# Fitting a nanobody to the strand and helix of SUMO

The surface this nanobody covers lies where a β-strand runs beside an α-helix on small ubiquitin-related modifier (SUMO). Hydrophobic side chains line the groove between the two, and charged ones, mostly positive, border it. All the structures and binding effects described here come from computation, and none from measurement.

Target sequence: MNNTSQRFQISSTASRIDTYHEKQEGVKTENNDHINLKVAGQDGSVVQFKIKRHTPLSKLMKAYCERQGLTIRQIRFRFDGQPINETDTPAQLEMEDEDTIDVFQQQTGGLY

Starting nanobody: EVQLVESGGGLVQAGGSLRLSCVASGIISDDTLLAWYRQPPGNERDWVATIFEGTPYYADSVKGRFTVSRDNAKNTLYLQMNSLEPEDTATYYCWDDDRDIWGQGTLVTVSS

Predicted complex (target, then binder):
């Protein structure tokens, strides 16, 4: 599918998916739990996403970028002050319903 | 494997409406991103709308005019397009993020 997909460096970021370390909780095989997460931009905007606790946050970040007309390289996502990695899930970061993800634009210098 | 087939495109006058369908040949999970993209003649493919875990998201250029929806019982994604403008002329594609697959596209031409 490579030649016809042209927008996602992030969707092909299979980087370190082998960091699979979820043996501890074998109970979460059927994920019915959704949480609502808020994504807050520096402009005061808030977009809510409903997401299952085991869904990779990269999907939420991609959906946000689609909506805002941005690429993942143009912005950074943080939870509780810490960067969110592409393979993190809400469960791994211990997110709860109505938690907030903060978005920071990677400003590319001003005009000269 | 799963395949996506779009239909519903055609020639329509400005101000008119069309409803596009994208039928999947297999089950698509609720946590995937299902999206409509469009490629205007001679231009790159642009994002139009996404449905993610039951919630729709839209490009600014189509807000208020287009509605994306999903019928899980029929494995079908819809795009209702109202108040069409000549700038909406494009081949419209359905996309499944998890499998990184696209449909064949359906051509929409909006005239005068």
């Amino acid at each position: 599918m490579n030649n016809t997909s042209q927008r996602f460096q992030i969707s092909s970021t299979a980087s370190r998916i082998d960091t699979y370390h979820e043996k501890q909780e074998g109970v979460k095989t059927e994920n019915n739990d959704h949480i609502n997460l808020k994504v807050a931009g520096q402009d005061g905007s808030v977009v809510q996403f409903k997401i299952k606790r085991h869904t990779p946050l990269s999907k939420l970040m991609k959906a946000y970028c689609e909506r805002q007309g941005l690429t993942i390289r143009q912005i950074r996502f943080r939870f509780d002050g810490q960067p969110i990695n592409e393979t993190d899930t809400p469960a791994q970061l211990e997110m709860e319903d109505e938690d907030t993800i903060d978005v920071f634009q990677q400003q590319t210098g001003g005009l000269y | 494997e799963v395949q996506l087939v779009e239909s519903g495109g055609g020639l329509v006058q400005a101000g008119g409406s069309l409803r596009l369908s994208c039928v999947a040949s297999g089950i698509i999970s609720d946590d995937t991103l299902l999206a409509w993209y469009r490629q205007p003649p001679g231009n790159e493919r642009d994002w139009v709308a996404t449905i993610f875990e039951g919630t729709p998201y839209y490009a600014d250029s189509v807000k208020g005019r287009f509605t994306v929806s999903r019928d899980n019982a029929k494995n079908t994604l819809y795009l209702q397009m109202n108040s069409l403008e000549p700038e909406d002329t494009a081949t419209y594609y359905c996309w499944d993020d998890d499998r990184d697959i696209w449909g064949q596209g359906t051509l929409v031409t909006v005239s005068s």

Numbering runs sequentially along each chain and follows no antibody scheme. At the start, the binder's CDR2 lies over the groove, CDR3 pairs with the target's K59 and K62, and framework residues Y37 and W47 meet the target's E66. Each variant is made from the best design so far, the incumbent, and compared with it.

## CDR2 and the neighbouring loops

The binder's E53 hydrogen-bonds to target H34 and the K52 backbone, and its Y57 rests on target F49. Binder D31 only grazes target T55 and K59, while I101 has no lasting contact. Does D31E+E53S+Y57E+I101V reduce predicted binding?

Yes, it does, and the model cannot place the variant reliably. Shortening position 53 and putting a charge beside F49 are both plausible costs, but the four mutations cannot be separated.

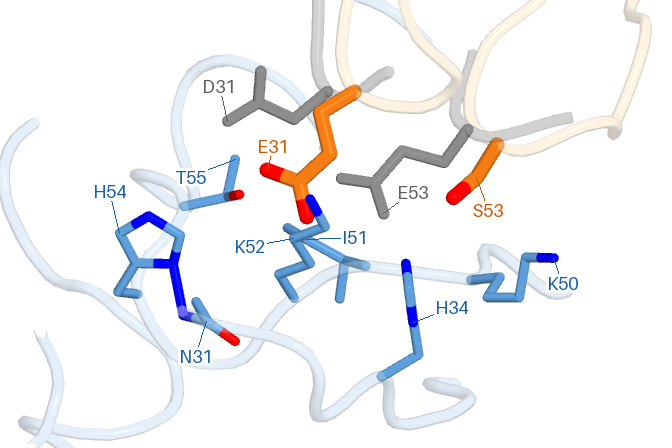
E53S and D31E overlaid on the earlier pose near target H34, K52 and T55, with old side chains gray, new ones orange and target residues blue. In every panel, a dashed line is a polar contact in that particular model; the description keeps to bonds found in a majority of the models.

Binder E53 also leans against target I51 and K52, whereas its neighbour G54 has no regular partner. How does predicted affinity change with E53Q+G54L?

It falls, and no dependable binding mode emerges. Either the lost charge near K52 or the added bulk could be responsible.

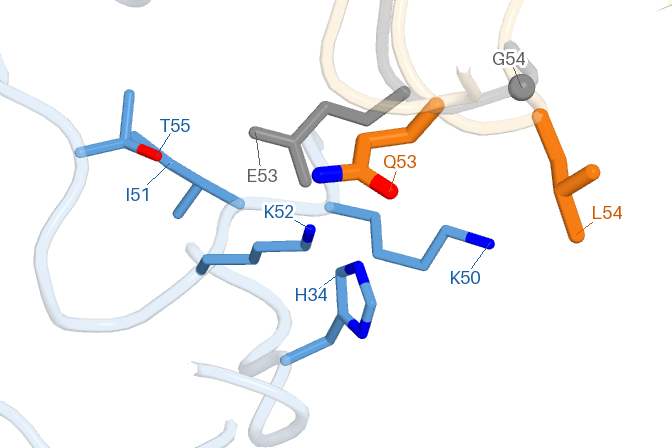
E53Q and G54L overlaid on the earlier pose, beside target H34, K50 and K52.

Now take G54L alone, replacing that same unengaged glycine. Is this variant likely to gain or lose affinity?

It is likely to lose affinity, and its placement is uncertain. No lost contact explains this. Perhaps the loop, with its present neighbours, has trouble accommodating a side chain here.

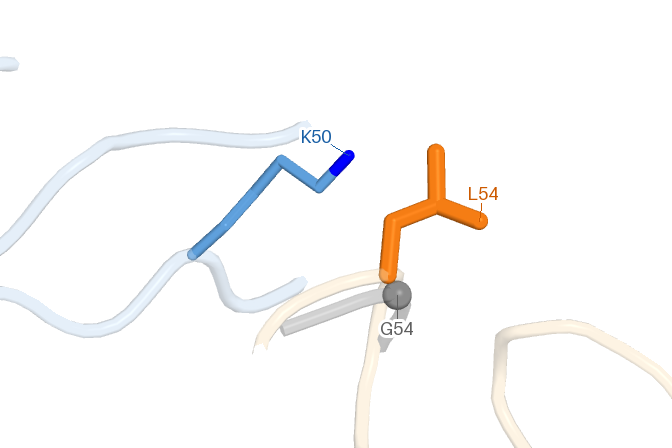
G54L overlaid on the earlier pose, next to target K50.

Binder L33 lies against target K62, and binder F52 sits among target I51, K59 and L60. If L33Y+F52V+E53A+Y57G goes in, also trimming the side chains that meet target H34 and F49, is the complex more or less stable?

It is predicted to be less stable, with no settled arrangement. Shrinking three CDR2 residues probably leaves the groove underfilled, though the larger tyrosine may also interfere.

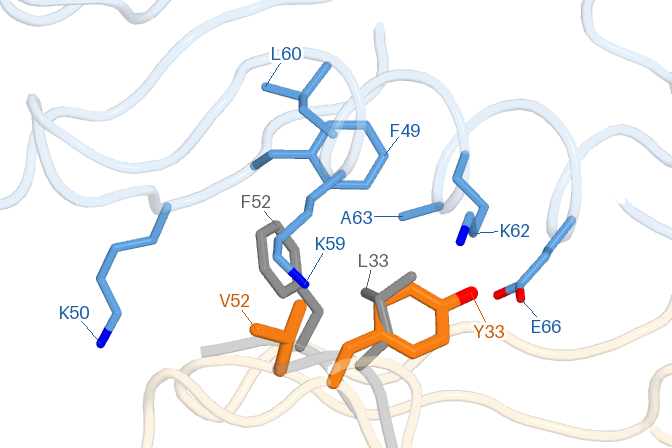
L33Y and F52V overlaid on the earlier pose, near target K59, L60 and K62.

Binder Y57 covers target F49, and D98 in CDR3 forms a salt bridge with target K59. Does Y57V+D98W weaken modelled binding?

Yes, and the variant has no trustworthy pose. Valine may reach too little of the groove, and tryptophan cannot form the salt bridge, but either one's share is unknown.

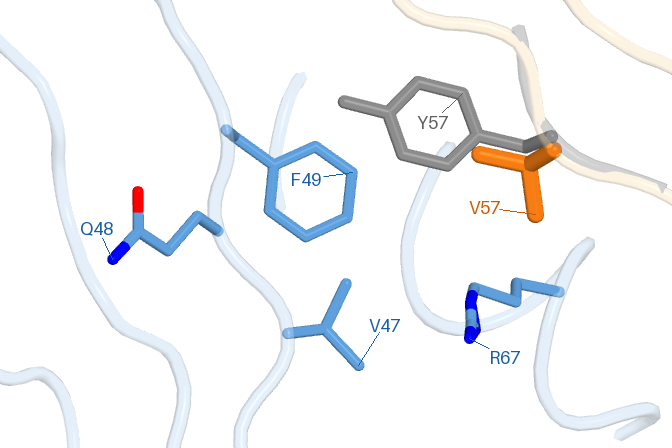
Y57V overlaid on the earlier pose, among target V47, F49 and R67.

What happens to predicted affinity with D31N+P56T, where the binder's aspartate just brushes target T55 and K59 and its proline makes no sustained contact?

It drops, and the pose becomes unreliable. The contacts offer little explanation, although removing a proline could loosen CDR2. The starting design remains the incumbent.

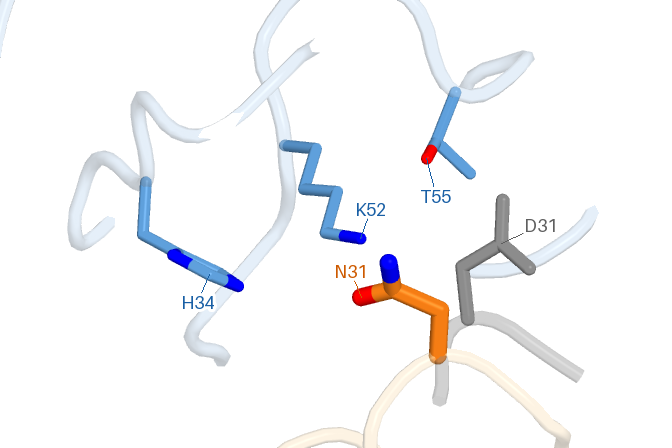
D31N overlaid on the earlier pose, near target H34, K52 and T55.

## The groove and its rims

Two aromatic rings of the binder face the groove: F52 against target I51, K59 and L60, and Y57 against target F49. Should we expect F52L+Y57L to gain or lose affinity?

The prediction is a large gain, and this variant becomes the incumbent. L52 keeps I51 and K59 but releases L60, while L57 spans from F49 on the target's strand to A63 and R67 on its helix. The binder's T55 now meets F49 and hydrogen-bonds to the target's K50 backbone, although binder W47 loses its hydrogen bond to E66.

Leucine is hydrophobic but smaller and more adaptable than either ring, so the pair may let CDR2 settle closer to the strand. Neither mutation can take the credit alone.

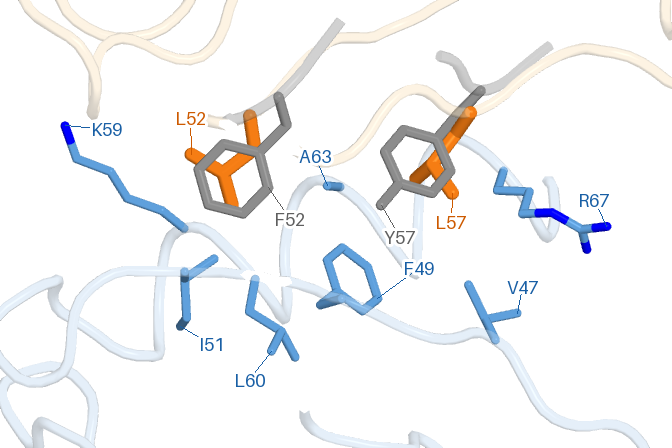
F52L and Y57L with target F49, I51, K59, A63 and R67.

Binder T55 now has both a packing partner in target F49 and a hydrogen bond to the K50 backbone. Would T55E make the complex more or less stable?

Far less stable, by prediction. The glutamate lies against K50 but keeps neither earlier interaction, and a new hydrogen bond from the binder's Y58 backbone to target R67 does not compensate. Threonine's methyl and hydroxyl seem to suit this spot, so a nearby lysine is not reason enough to add an acid.

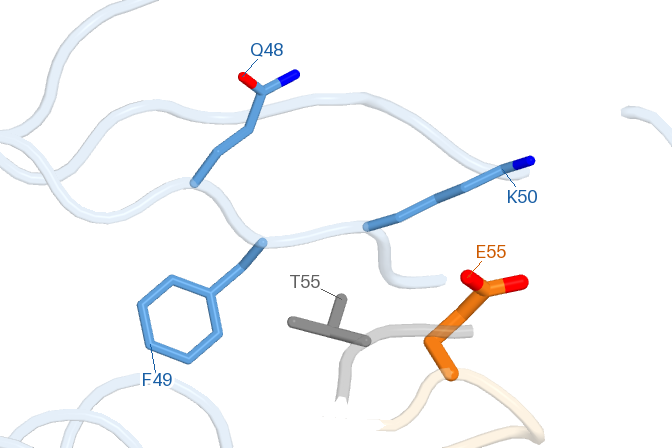
Binder mutation T55E beside target Q48, F49 and K50.

In the incumbent, T32 skims target K59, L33 touches K62 and A63, L52 touches I51 and K59, and D98 pairs with K59. Does T32S+L33E+L52F+D98L reduce computed binding?

Yes, greatly, and the binder docks differently. Its E33 forms a salt bridge with K59 and a hydrogen bond with the target's T55, and its F52 lies on the target's P56 and K59. Binder S32 and L98 have no stable partners. The new contacts apparently cannot replace the previous fit.

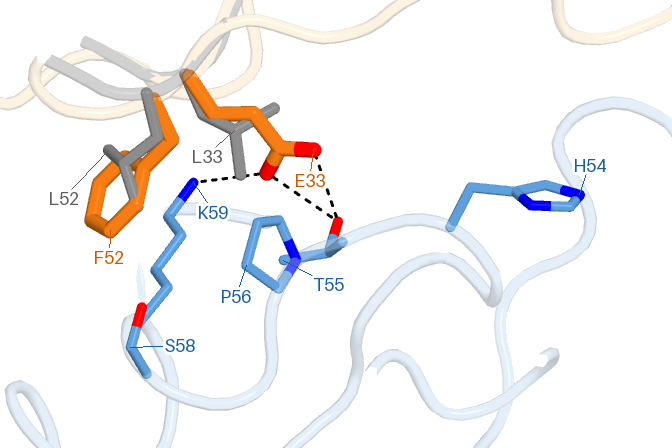
L52F and L33E near target T55, P56 and K59, with the old binder overlaid on the new pose.

Binder E53 now hydrogen-bonds to the target's T55 and K52 backbone, while binder L57 bridges F49, A63 and R67. Which way does E53T+L57Q move predicted affinity?

Sharply down, with no credible pose. Threonine may be too short for those bonds, and glutamine brings a polar amide into a largely hydrophobic site.

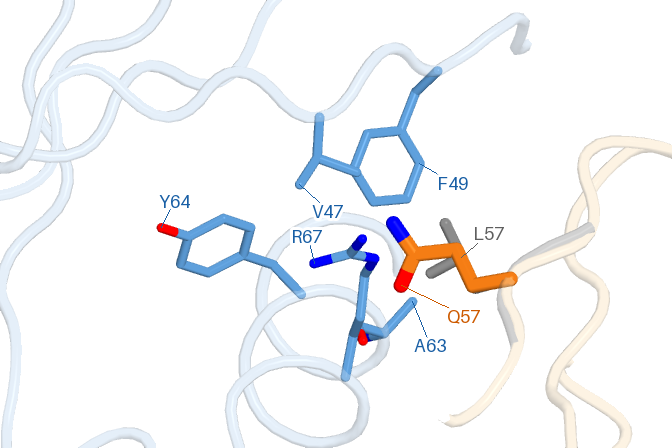
L57Q overlaid on the earlier pose, among target F49, A63 and R67.

Consider L52F+T55K+D97E+D98T. It alters the binder's contacts with target I51 and F49, along with the aspartates paired with K62 and K59. Is a gain or a loss of affinity more likely?

A large loss is predicted, and the model finds no convincing placement. Bulk at 52 and the missing threonine at 55 may both disturb CDR2, though the CDR3 mutations could contribute.

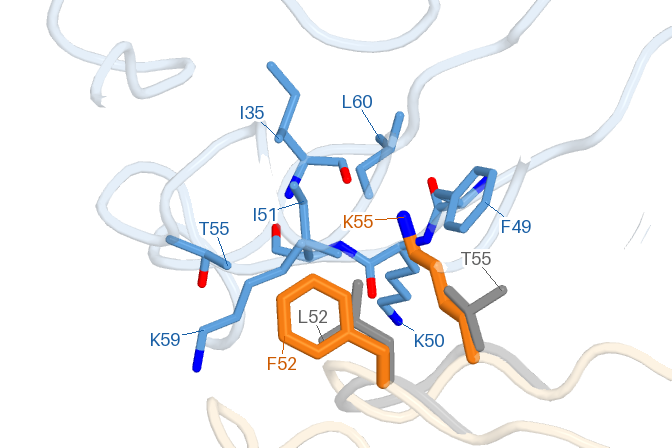
L52F and T55K overlaid on the earlier pose, near target F49, K50 and I51.

## Along the strand

Binder G54, now with leucines nearby at 52 and 57, lightly touches target K50. If G54L goes into this incumbent, is the complex more or less stable?

It is modelled as more stable, and the mutation is carried forward. L54 rests on target H34 and K50 and forms a backbone-to-backbone hydrogen bond with K50. The same mutation hurt the starting design, so its effect depends on positions 52 and 57. Those leucines probably bring the loop to where L54 can engage the strand.

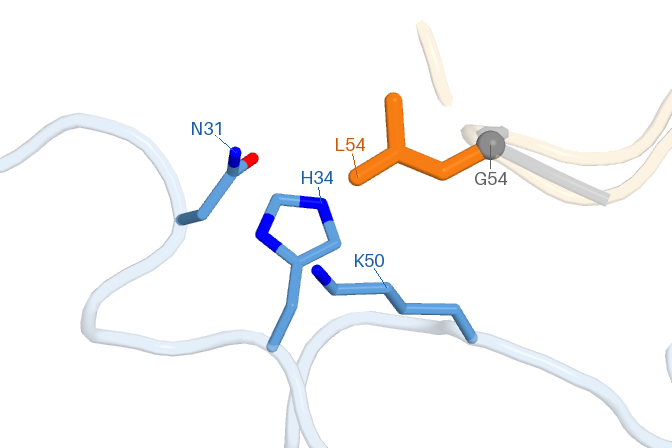
G54L beside target H34 and K50.

Binder T32 grazes target K59, E53 bonds to the target's T55 and K52 backbone, and the binder's P56 and D100 have no steady partners. Does T32N+E53Q+P56T+D100K reduce predicted binding?

No, it increases it, and all four mutations enter the incumbent. Q53 keeps both hydrogen bonds, so these need no negative charge. N32 still only grazes K59, and T56 stays unengaged. Meanwhile binder K100 sits near the like-charged target K62, and binder D30 and D31 lose salt bridges to K52 and K59. The contacts do not explain the improvement.

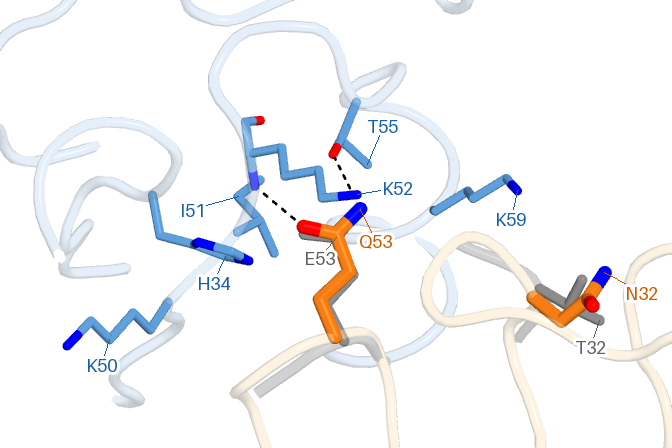
E53Q and T32N with target I51, K52, T55 and K59.

Binder L57 still lies across target F49, A63 and R67. What does L57H do to predicted affinity?

It lowers it. Histidine keeps F49 and R67, adds target V47 and hydrogen-bonds to the Q48 backbone, but it leaves A63, which binder L33 now touches. Binder D60 also loses a salt bridge to R67. A nonpolar fit across the groove appears to be worth more than the extra hydrogen bond.

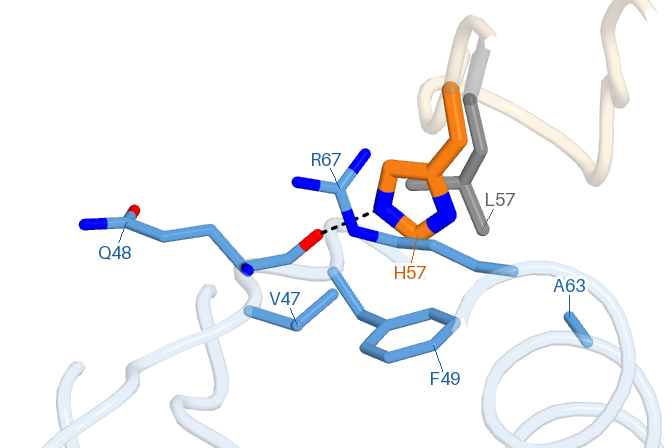
L57H among target V47, Q48, F49 and R67.

The binder's L52 holds target I51 and K59, its L54 holds H34 and K50, its L57 spans the groove, and its K100 lies near K62. Is L52W+L54G+L57Y+K100D likely to gain or lose affinity?

It is likely to lose a great deal, and no reliable pose remains. The large rings may crowd the groove while glycine gives up packing on the strand. Any relief of repulsion at position 100 is not enough.

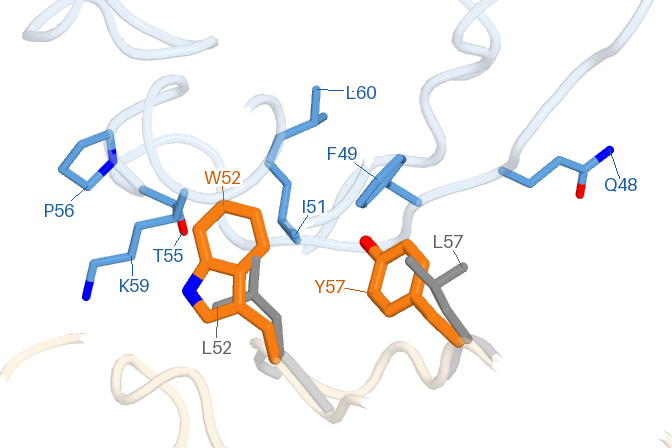
L57Y and L52W overlaid on the earlier pose, near target F49, I51 and K59.

## The helix face and the adjoining groove

Binder D97 and D98 form salt bridges with target K62 and K59, N32 brushes K59, and L54 lies on H34 and K50. Would N32D+L54E+D97N+D98N leave the complex more or less stable?

About equally stable in the prediction, so the incumbent stays. E54 preserves leucine's packing partners and backbone bond, which suggests that the position need not be hydrophobic. D32 disengages, N98 barely reaches K59, and both CDR3 salt bridges go, as does the one from binder D60 to R67.

Target E66 exchanges binder Y37 for hydrogen bonds with N97, T50 and W95, and binder L33 picks up A63. These polar contacts seem open to rearrangement, though gains may be masking losses.

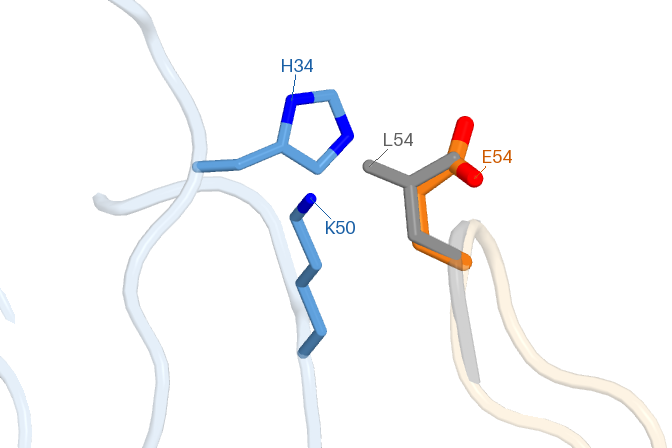
L54E against target H34 and K50.

Binder D31 and Y58 hydrogen-bond through their backbones to target K59 and R67, while L52 and L57 fill the groove at I51 and F49. Does D31V+L52Q+L57Y+Y58H reduce expected binding?

Yes, severely, and the binder's position cannot be established. Backbone bonds can in principle survive a side-chain swap, so the polar residue at 52 and the ring at 57 are the likelier causes.

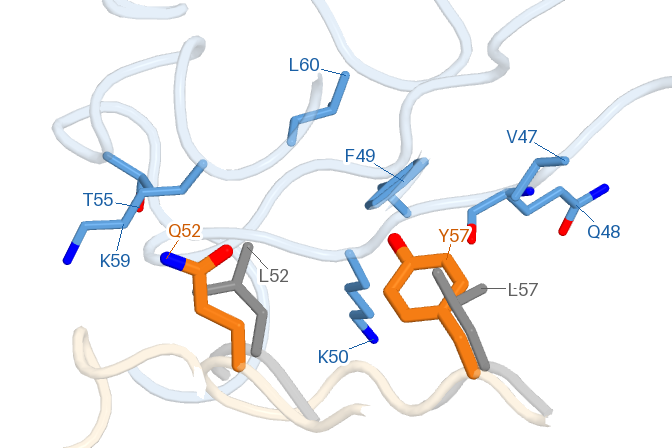
L57Y and L52Q overlaid on the earlier pose, near target F49, K59 and L60.

## The whole interface

The best design carries T32N+F52L+E53Q+G54L+P56T+Y57L+D100K. It is predicted to bind far better than the start, with a confidently modelled interface.

Final nanobody: EVQLVESGGGLVQAGGSLRLSCVASGIISDDNLLAWYRQPPGNERDWVATILQLTTLYADSVKGRFTVSRDNAKNTLYLQMNSLEPEDTATYYCWDDDRKIWGQGTLVTVSS

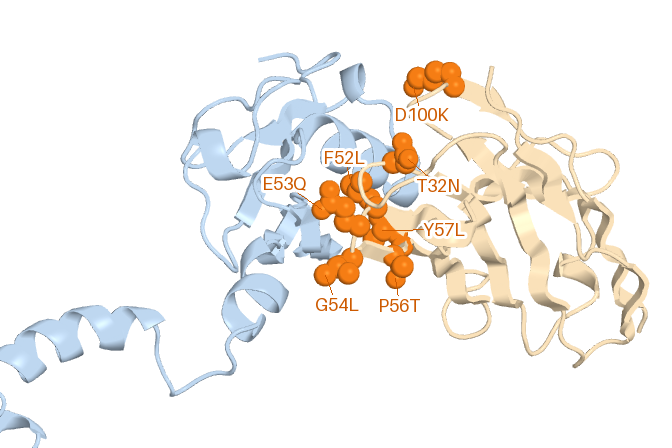
The final complex, with the target pale blue, the binder pale orange and side chains that differ from the start as orange spheres.

What does this surface want from a binder? The predictions favor medium-sized aliphatic side chains in the groove, with binder L52 on target I51 and K59 and binder L57 across F49, A63 and R67. Between them, they favor a loop that hydrogen-bonds to the target's backbone. That means a long polar residue such as glutamine at 53, threonine at 55 and, once both leucines are present, a side chain at 54 that can lie along H34 and K50. Leucine does this, and glutamate appears able to.

Around this core, binder Y37 and W47 cover target E66, and binder D60, D97 and D98 pair with R67, K62 and K59, although those salt bridges look replaceable. The predictions argue directly against glutamate at 55 and histidine at 57. With less certainty, because the mutations come in groups, they also disfavor large rings, very small side chains and polar groups at 52 and 57.